Nanobody mutations against a bacterial NifU N-terminal domain protein

A phenylalanine on a strand of the target offers its ring to the binder, in a site that runs from strand onto neighbouring helix and has charged residues along its margins. The target is a bacterial NIF system FeS cluster assembly NifU N-terminal domain-containing protein, and the binder is a 122-residue nanobody. All structures and binding effects here are computed, and none is measured.

Target sequence: MNLEKSKKRIAKRVKMSRQGYPEITIEYFGKAAGCADGVSVKFCLEEGAEIQEQRFSSVIDAREDEAIQSAMVKIIERSEAMSVVQIEGVTAVG

Starting nanobody: QVQLQESGGGSVQPGGSLTLSCAASGYIFRVLHMGWFRQAPGKENEGVAAISDDGDITTYADSVKGRFTISRDNAKDTVYLRMNSLKPEDTAIYYCASLRNTSLTSRNVWYWGQGTQVTVSS

Numbering is sequential along each chain and follows no antibody scheme. Each design mutates the template, meaning the best nanobody so far, and is compared with it.

The first design is Trp110→Asn in CDR3. The tryptophan lies against the target's Phe56, Ala67 and Ile68 and hydrogen bonds to the backbone of Ser57. Predicted affinity decreases sharply, and the complex can no longer be modelled reliably. A small polar side chain probably cannot cover this hydrophobic patch between strand and helix.

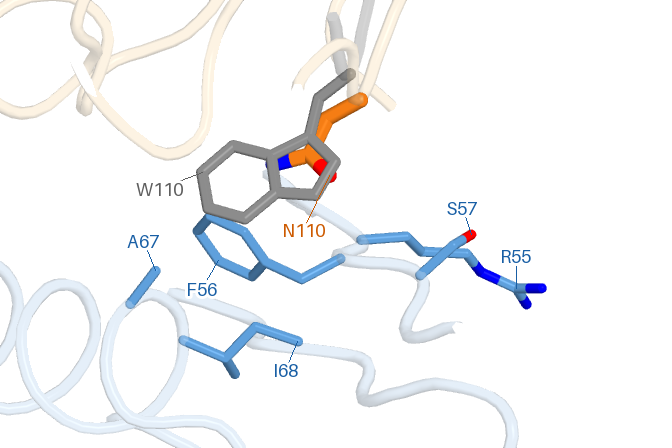
Trp110→Asn, with the old side chain in gray, the new one in orange and target residues Phe56, Ser57, Ala67 and Ile68 in blue. In every panel, a dashed line is a polar contact in that particular model; some don't hold up in repeat predictions, and the text doesn't count them.

Arg30→Glu reverses a charge in CDR1, where the arginine's backbone hydrogen bonds to the target's Arg78. Predicted affinity decreases. Glu30 rests against Arg78, but the hydrogen bond is gone and no salt bridge forms, so the opposite charge apparently brings too little in return.

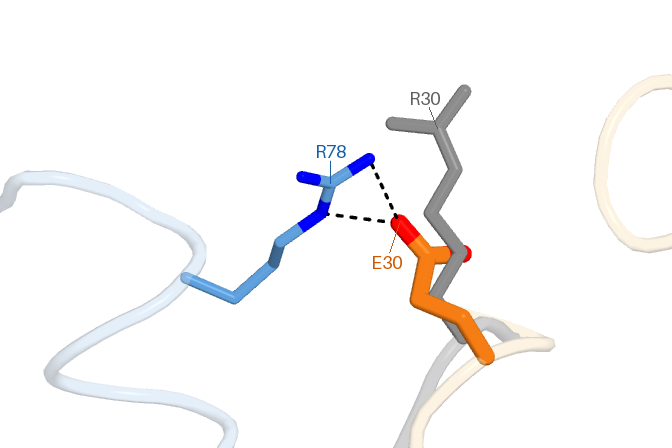
Arg30→Glu beside the target's Arg78.

Arg100→Lys changes a CDR3 residue that forms a salt bridge with the target's Asp65, hydrogen bonds to the Ser57 backbone and leans on Ala67. The result is a large decrease in predicted affinity. Lysine only grazes Ser57 and Ala67 and misses the salt bridge, although the binder's Val31 gains contact with the target's Arg78. Positive charge alone seems a poor substitute for arginine's long reach and broad guanidinium group.

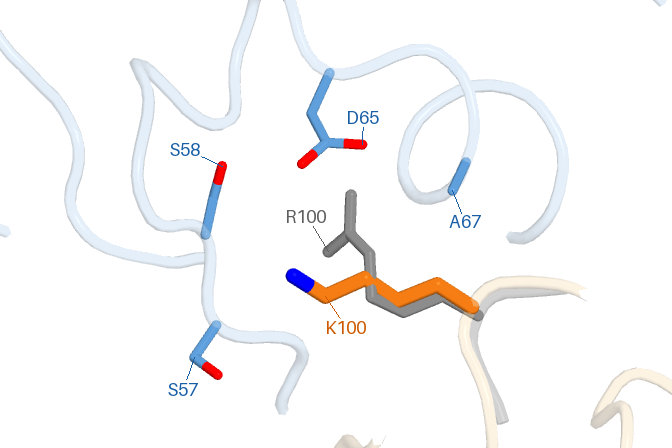
Arg100→Lys with target residues Ser57, Asp65 and Ala67.

In CDR1, His33→Phe replaces a ring that just brushes the target's Lys74. Predicted affinity is essentially unchanged. Phenylalanine makes equally faint contact, suggesting that neither ring contributes much, and the template keeps histidine.

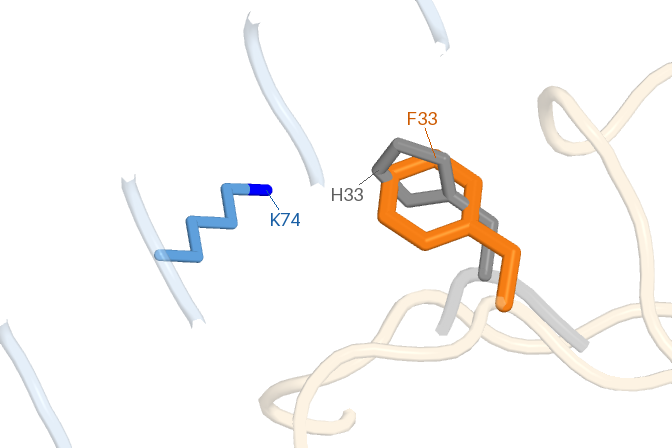
His33→Phe near the target's Lys74.

Tyr27→Arg alters another CDR1 residue, here in marginal contact with the target's Gln52. Predicted affinity holds about level, and the mutation is not kept. Arg27 sits near the like charge of the target's Arg78, which loses its hydrogen bond to the binder's Arg30 and its salt bridge to Asp53. Meanwhile the binder's Ile28 trades the target's Gln54 for Arg78 and Ser79, and Phe29 reaches Gln52. These gains and losses may cancel.

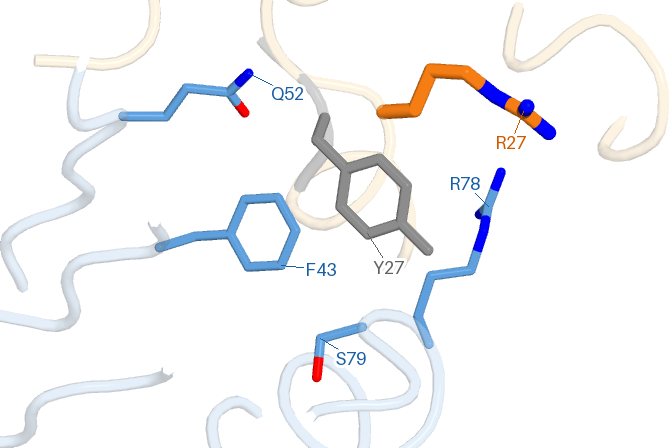
Tyr27→Arg among target residues Phe43, Gln52, Arg78 and Ser79.

Arg100→Asn returns to the arginine that links the target's Asp65, Ser57 and Ala67. Predicted affinity decreases steeply, with no dependable binding pose. Asparagine is neutral and probably too short to span these partners.

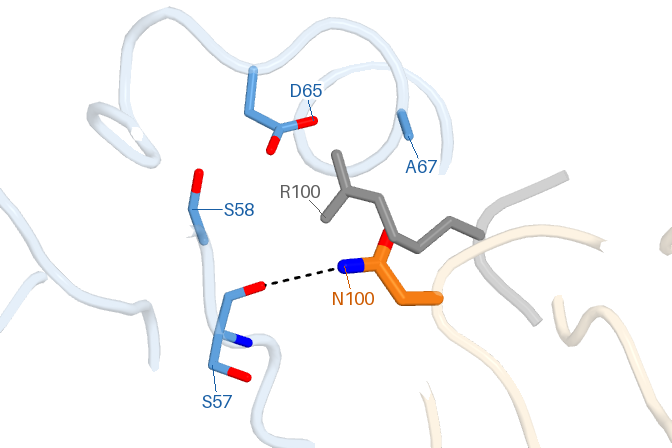
Arg100→Asn with the target's Ser57, Asp65 and Ala67.

Arg100→Tyr puts an aromatic ring in place of the same salt-bridging side chain. Again there is a large decrease in predicted affinity, and the nanobody's placement is uncertain. Tyrosine has length and a hydroxyl, but its rigidity and lack of charge likely make it a poor partner for the target's Asp65.

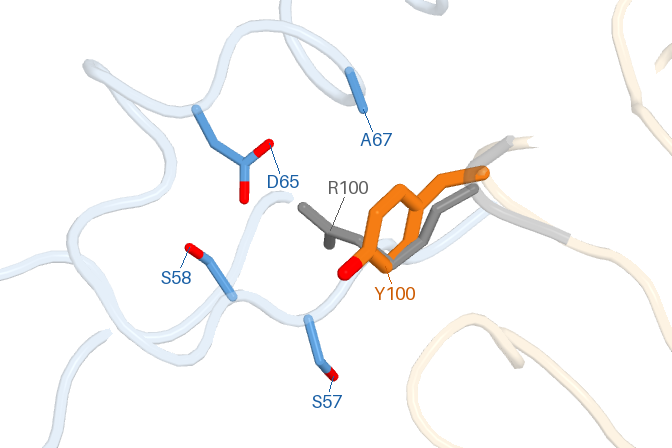
Arg100→Tyr alongside target residues Ser57, Asp65 and Ala67.

Tyr111→Asn changes a CDR3 residue that hydrogen bonds to the backbone of the target's Arg55. Predicted affinity increases, and this design becomes the template. Asn111 hydrogen bonds to the target's Gln54 instead. The binder's Gln1 now lies against Arg55 and bonds to its backbone, while Leu32 meets the target's Phe56. The smaller amide suits a polar strand surface and may let neighbouring parts of the nanobody settle closer.

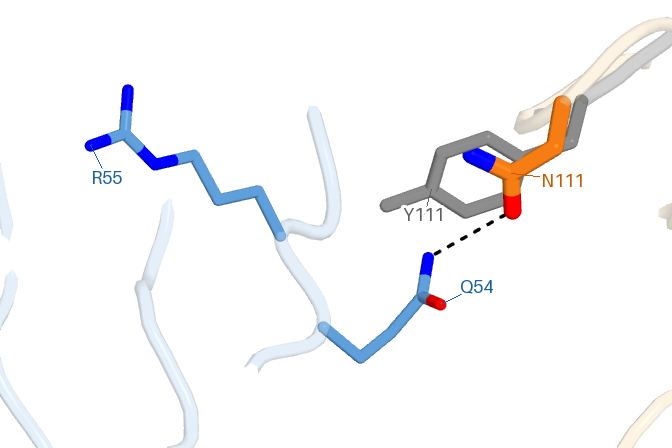
Tyr111→Asn beside the target's Gln54 and Arg55.

Arg100→Trp is made on the new template, where the arginine retains its salt bridge with the target's Asp65 and its contact with Ala67. Predicted affinity decreases greatly, and no trustworthy pose emerges. As with tyrosine, aromatic bulk does not appear to replace the charge pair.

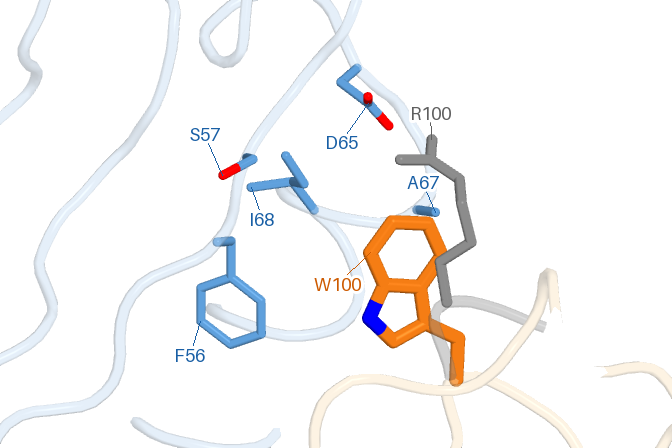
Arg100→Trp with target residues Phe56, Ser57, Asp65, Ala67 and Ile68.

Next is Tyr27→Met. In this template the tyrosine contacts the target's Phe43 and Ser79, bonds to the Ser79 backbone, and uses its own backbone to bond to Gln52. Little happens to predicted affinity, so tyrosine stays. Methionine keeps the Phe43 contact and the Gln52 bond but gives up Ser79, and the binder's Gln1 no longer rests on Arg55. Together with the arginine result, this suggests a position that tolerates varied long side chains.

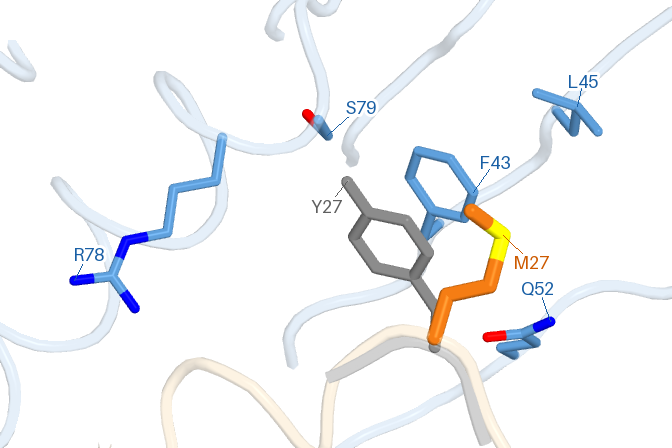
Tyr27→Met among the target's Phe43, Gln52, Arg78 and Ser79.

Asp53→Tyr changes the CDR2 aspartate that forms salt bridges with Lys74 and Arg78 on the target's helix. A large decrease in predicted affinity follows. The ring lies against both residues but cannot balance their charges, which is the likely cost. The binder's Gln1 also loses its hold on the target's Arg55.

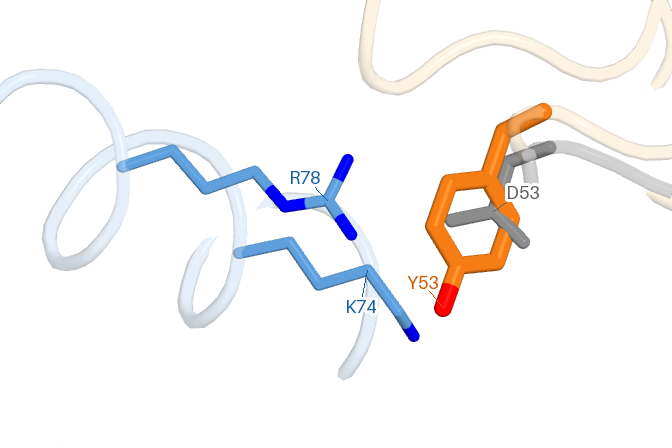
Asp53→Tyr facing the target's Lys74 and Arg78.

Arg100→Lys is repeated with Asn111 present, replacing the arginine that pairs with the target's Asp65 and touches Ala67. Predicted affinity decreases, though less severely than before. This time lysine keeps both interactions, and the binder's Ile28 gains the target's Phe43. However, the binder's Leu32 and Gln1 lose their packing with Phe56 and Arg55 respectively. Arginine's shape may help seat the wider interface.

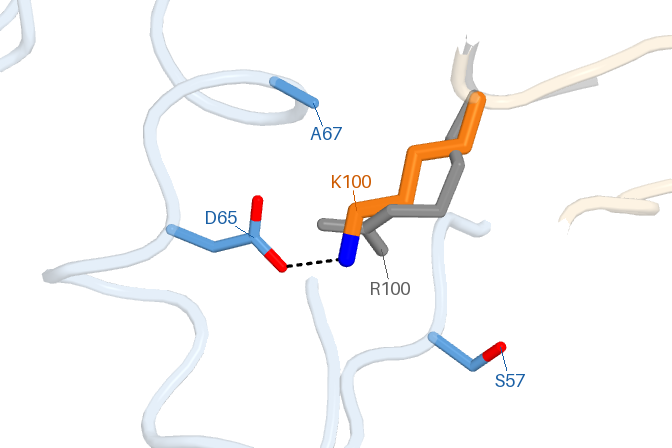
Arg100→Lys in the Asn111 template, with target residues Ser57, Asp65 and Ala67.

Leu32→Ile rearranges a CDR1 side chain that rests on the target's Phe56. Here predicted affinity decreases. Isoleucine only skims Phe56 and Gln54, and the binder's Gln1 stops packing against Arg55. The two side chains are equal in size, so branching nearer the backbone probably spoils the fit to the ring.

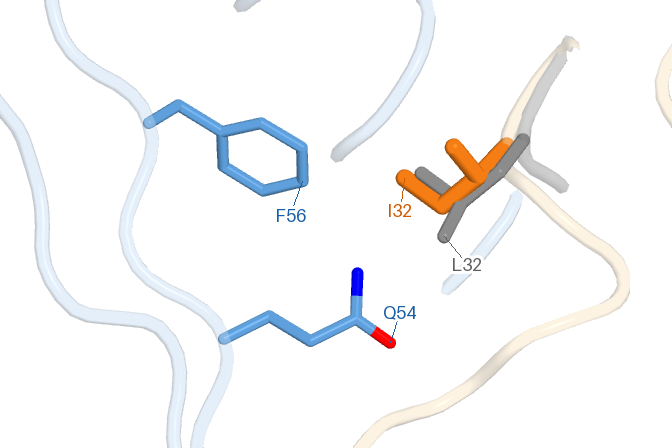
Leu32→Ile near the target's Gln54 and Phe56.

Arg100→Gln offers a neutral amide in place of the arginine that engages the target's Asp65 and Ala67. The design shows a decrease in predicted affinity. Glutamine makes no salt bridge and hardly reaches Ala67, and the binder's Leu32 again parts from Phe56. The loss is milder than with tryptophan on this template, perhaps because a slim, flexible side chain is easier to accommodate.

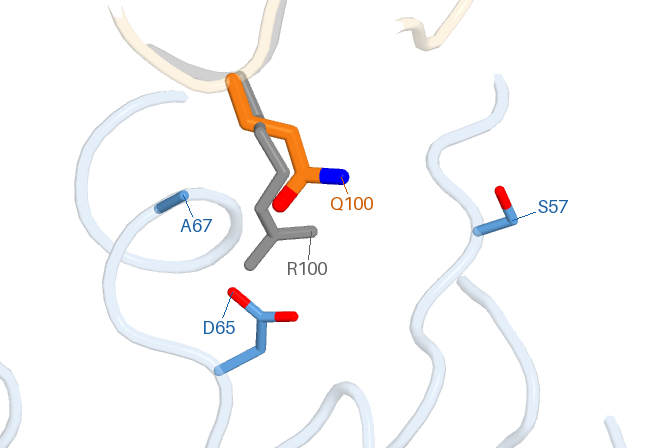
Arg100→Gln with the target's Ser57, Asp65 and Ala67.

Trp110→Val swaps out the indole that covers the target's Phe56, Ala67 and Ile68 and bonds to the Ser57 backbone. Predicted affinity decreases heavily, leaving no credible pose. Valine is hydrophobic yet fares much as asparagine did, so the site probably needs tryptophan's broad surface, and perhaps its ring NH too.

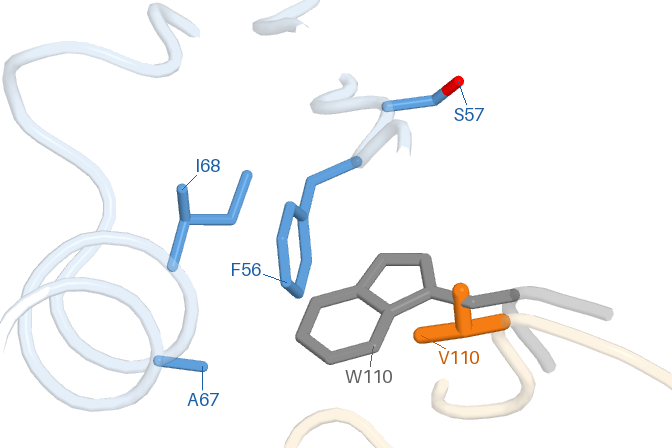
Trp110→Val with target residues Phe56, Ser57, Ala67 and Ile68.

Gly26→Ala adds a methyl group in CDR1, where glycine scarcely meets the target's Gln52. Predicted affinity increases, making this the template. Ala26 and framework Val2 both settle against Gln52, and the binder's Ile28 reaches the target's Phe43. The binder's Gln1 loses a backbone bond with Glu53 and its packing on Arg55, and Arg30 loses its bond to Arg78. The methyl probably fills a small gap and may steady the loop enough to outweigh those losses.

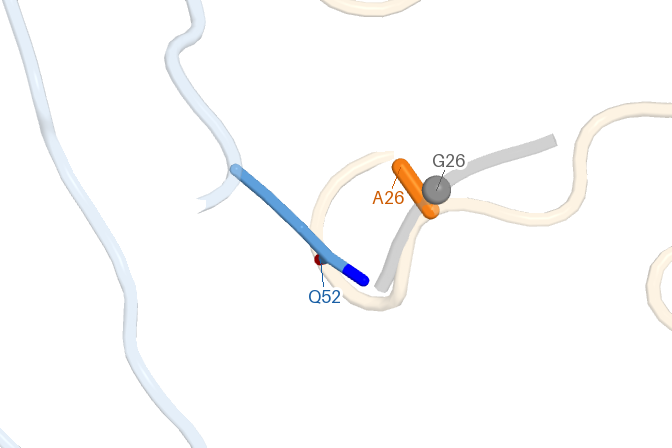
Gly26→Ala beside the target's Gln52.

Ala26→Phe enlarges the side chain now resting on the target's Gln52. Predicted affinity decreases by a wide margin. Phenylalanine still touches Gln52, but the binder's Val2 shifts from there to Gln54, and Tyr27 loses its hydrogen bonds to Gln52 and the Arg78 backbone. New contacts from the binder's Arg30 and Val31 to Arg78 do not compensate. The ring seems too large for the gap and likely displaces its neighbours.

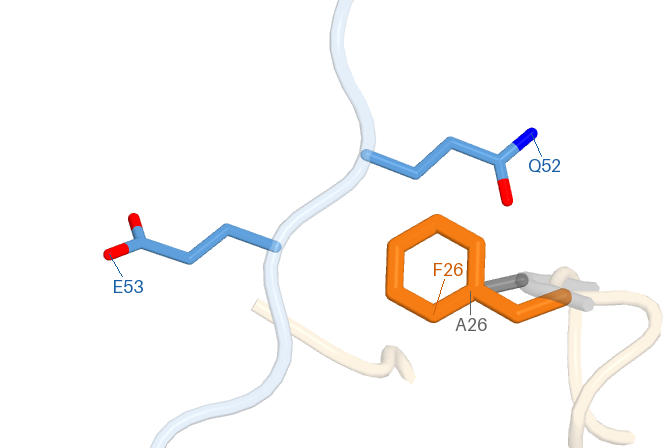
Ala26→Phe with the target's Gln52 and Glu53.

The best design overall is Gly26→Ala + Tyr111→Asn. Its predicted affinity is far above that of the starting nanobody, and its interface is modelled with confidence.

Final nanobody: QVQLQESGGGSVQPGGSLTLSCAASAYIFRVLHMGWFRQAPGKENEGVAAISDDGDITTYADSVKGRFTISRDNAKDTVYLRMNSLKPEDTAIYYCASLRNTSLTSRNVWNWGQGTQVTVSS

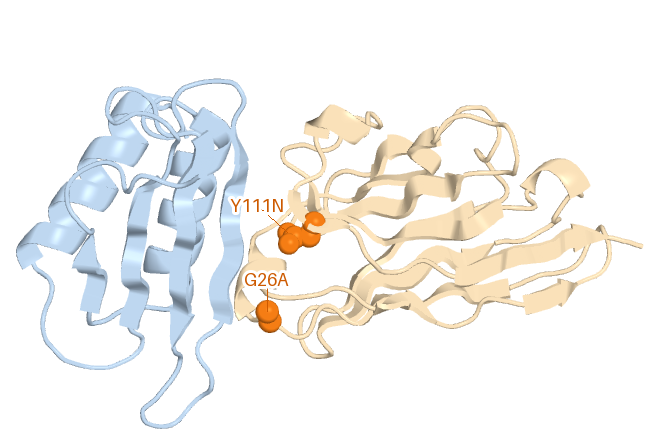
The whole final complex, with the target in pale blue, the binder in pale orange and the side chains of Ala26 and Asn111 as orange spheres.

For this target, the predictions favor a hydrophobic centre flanked by matched charges. The binder's Trp110 covers the target's Phe56, Ala67 and Ile68, with Leu32 also fitted against Phe56. On one side, the binder's Arg100 pairs with the target's Asp65 and outperforms every replacement tried. On the other, the binder's Asp53 pairs with Lys74 and Arg78. The binder's Ile28 and Val31 add nonpolar contact around the target's Ile75, though neither is tested by mutation.

Along the strands, the predictions favor modest side chains: alanine at binder position 26 against the target's Gln52, and asparagine at 111 bonding to Gln54. Positions 27 and 33 accept the substitutions tried with little effect. The changes to avoid, as modelled, are shrinking Trp110, replacing Arg100 even with lysine, trading the charge of Asp53 for a ring, putting isoleucine at 32 or glutamate at 30, and crowding position 26 with a bulky residue.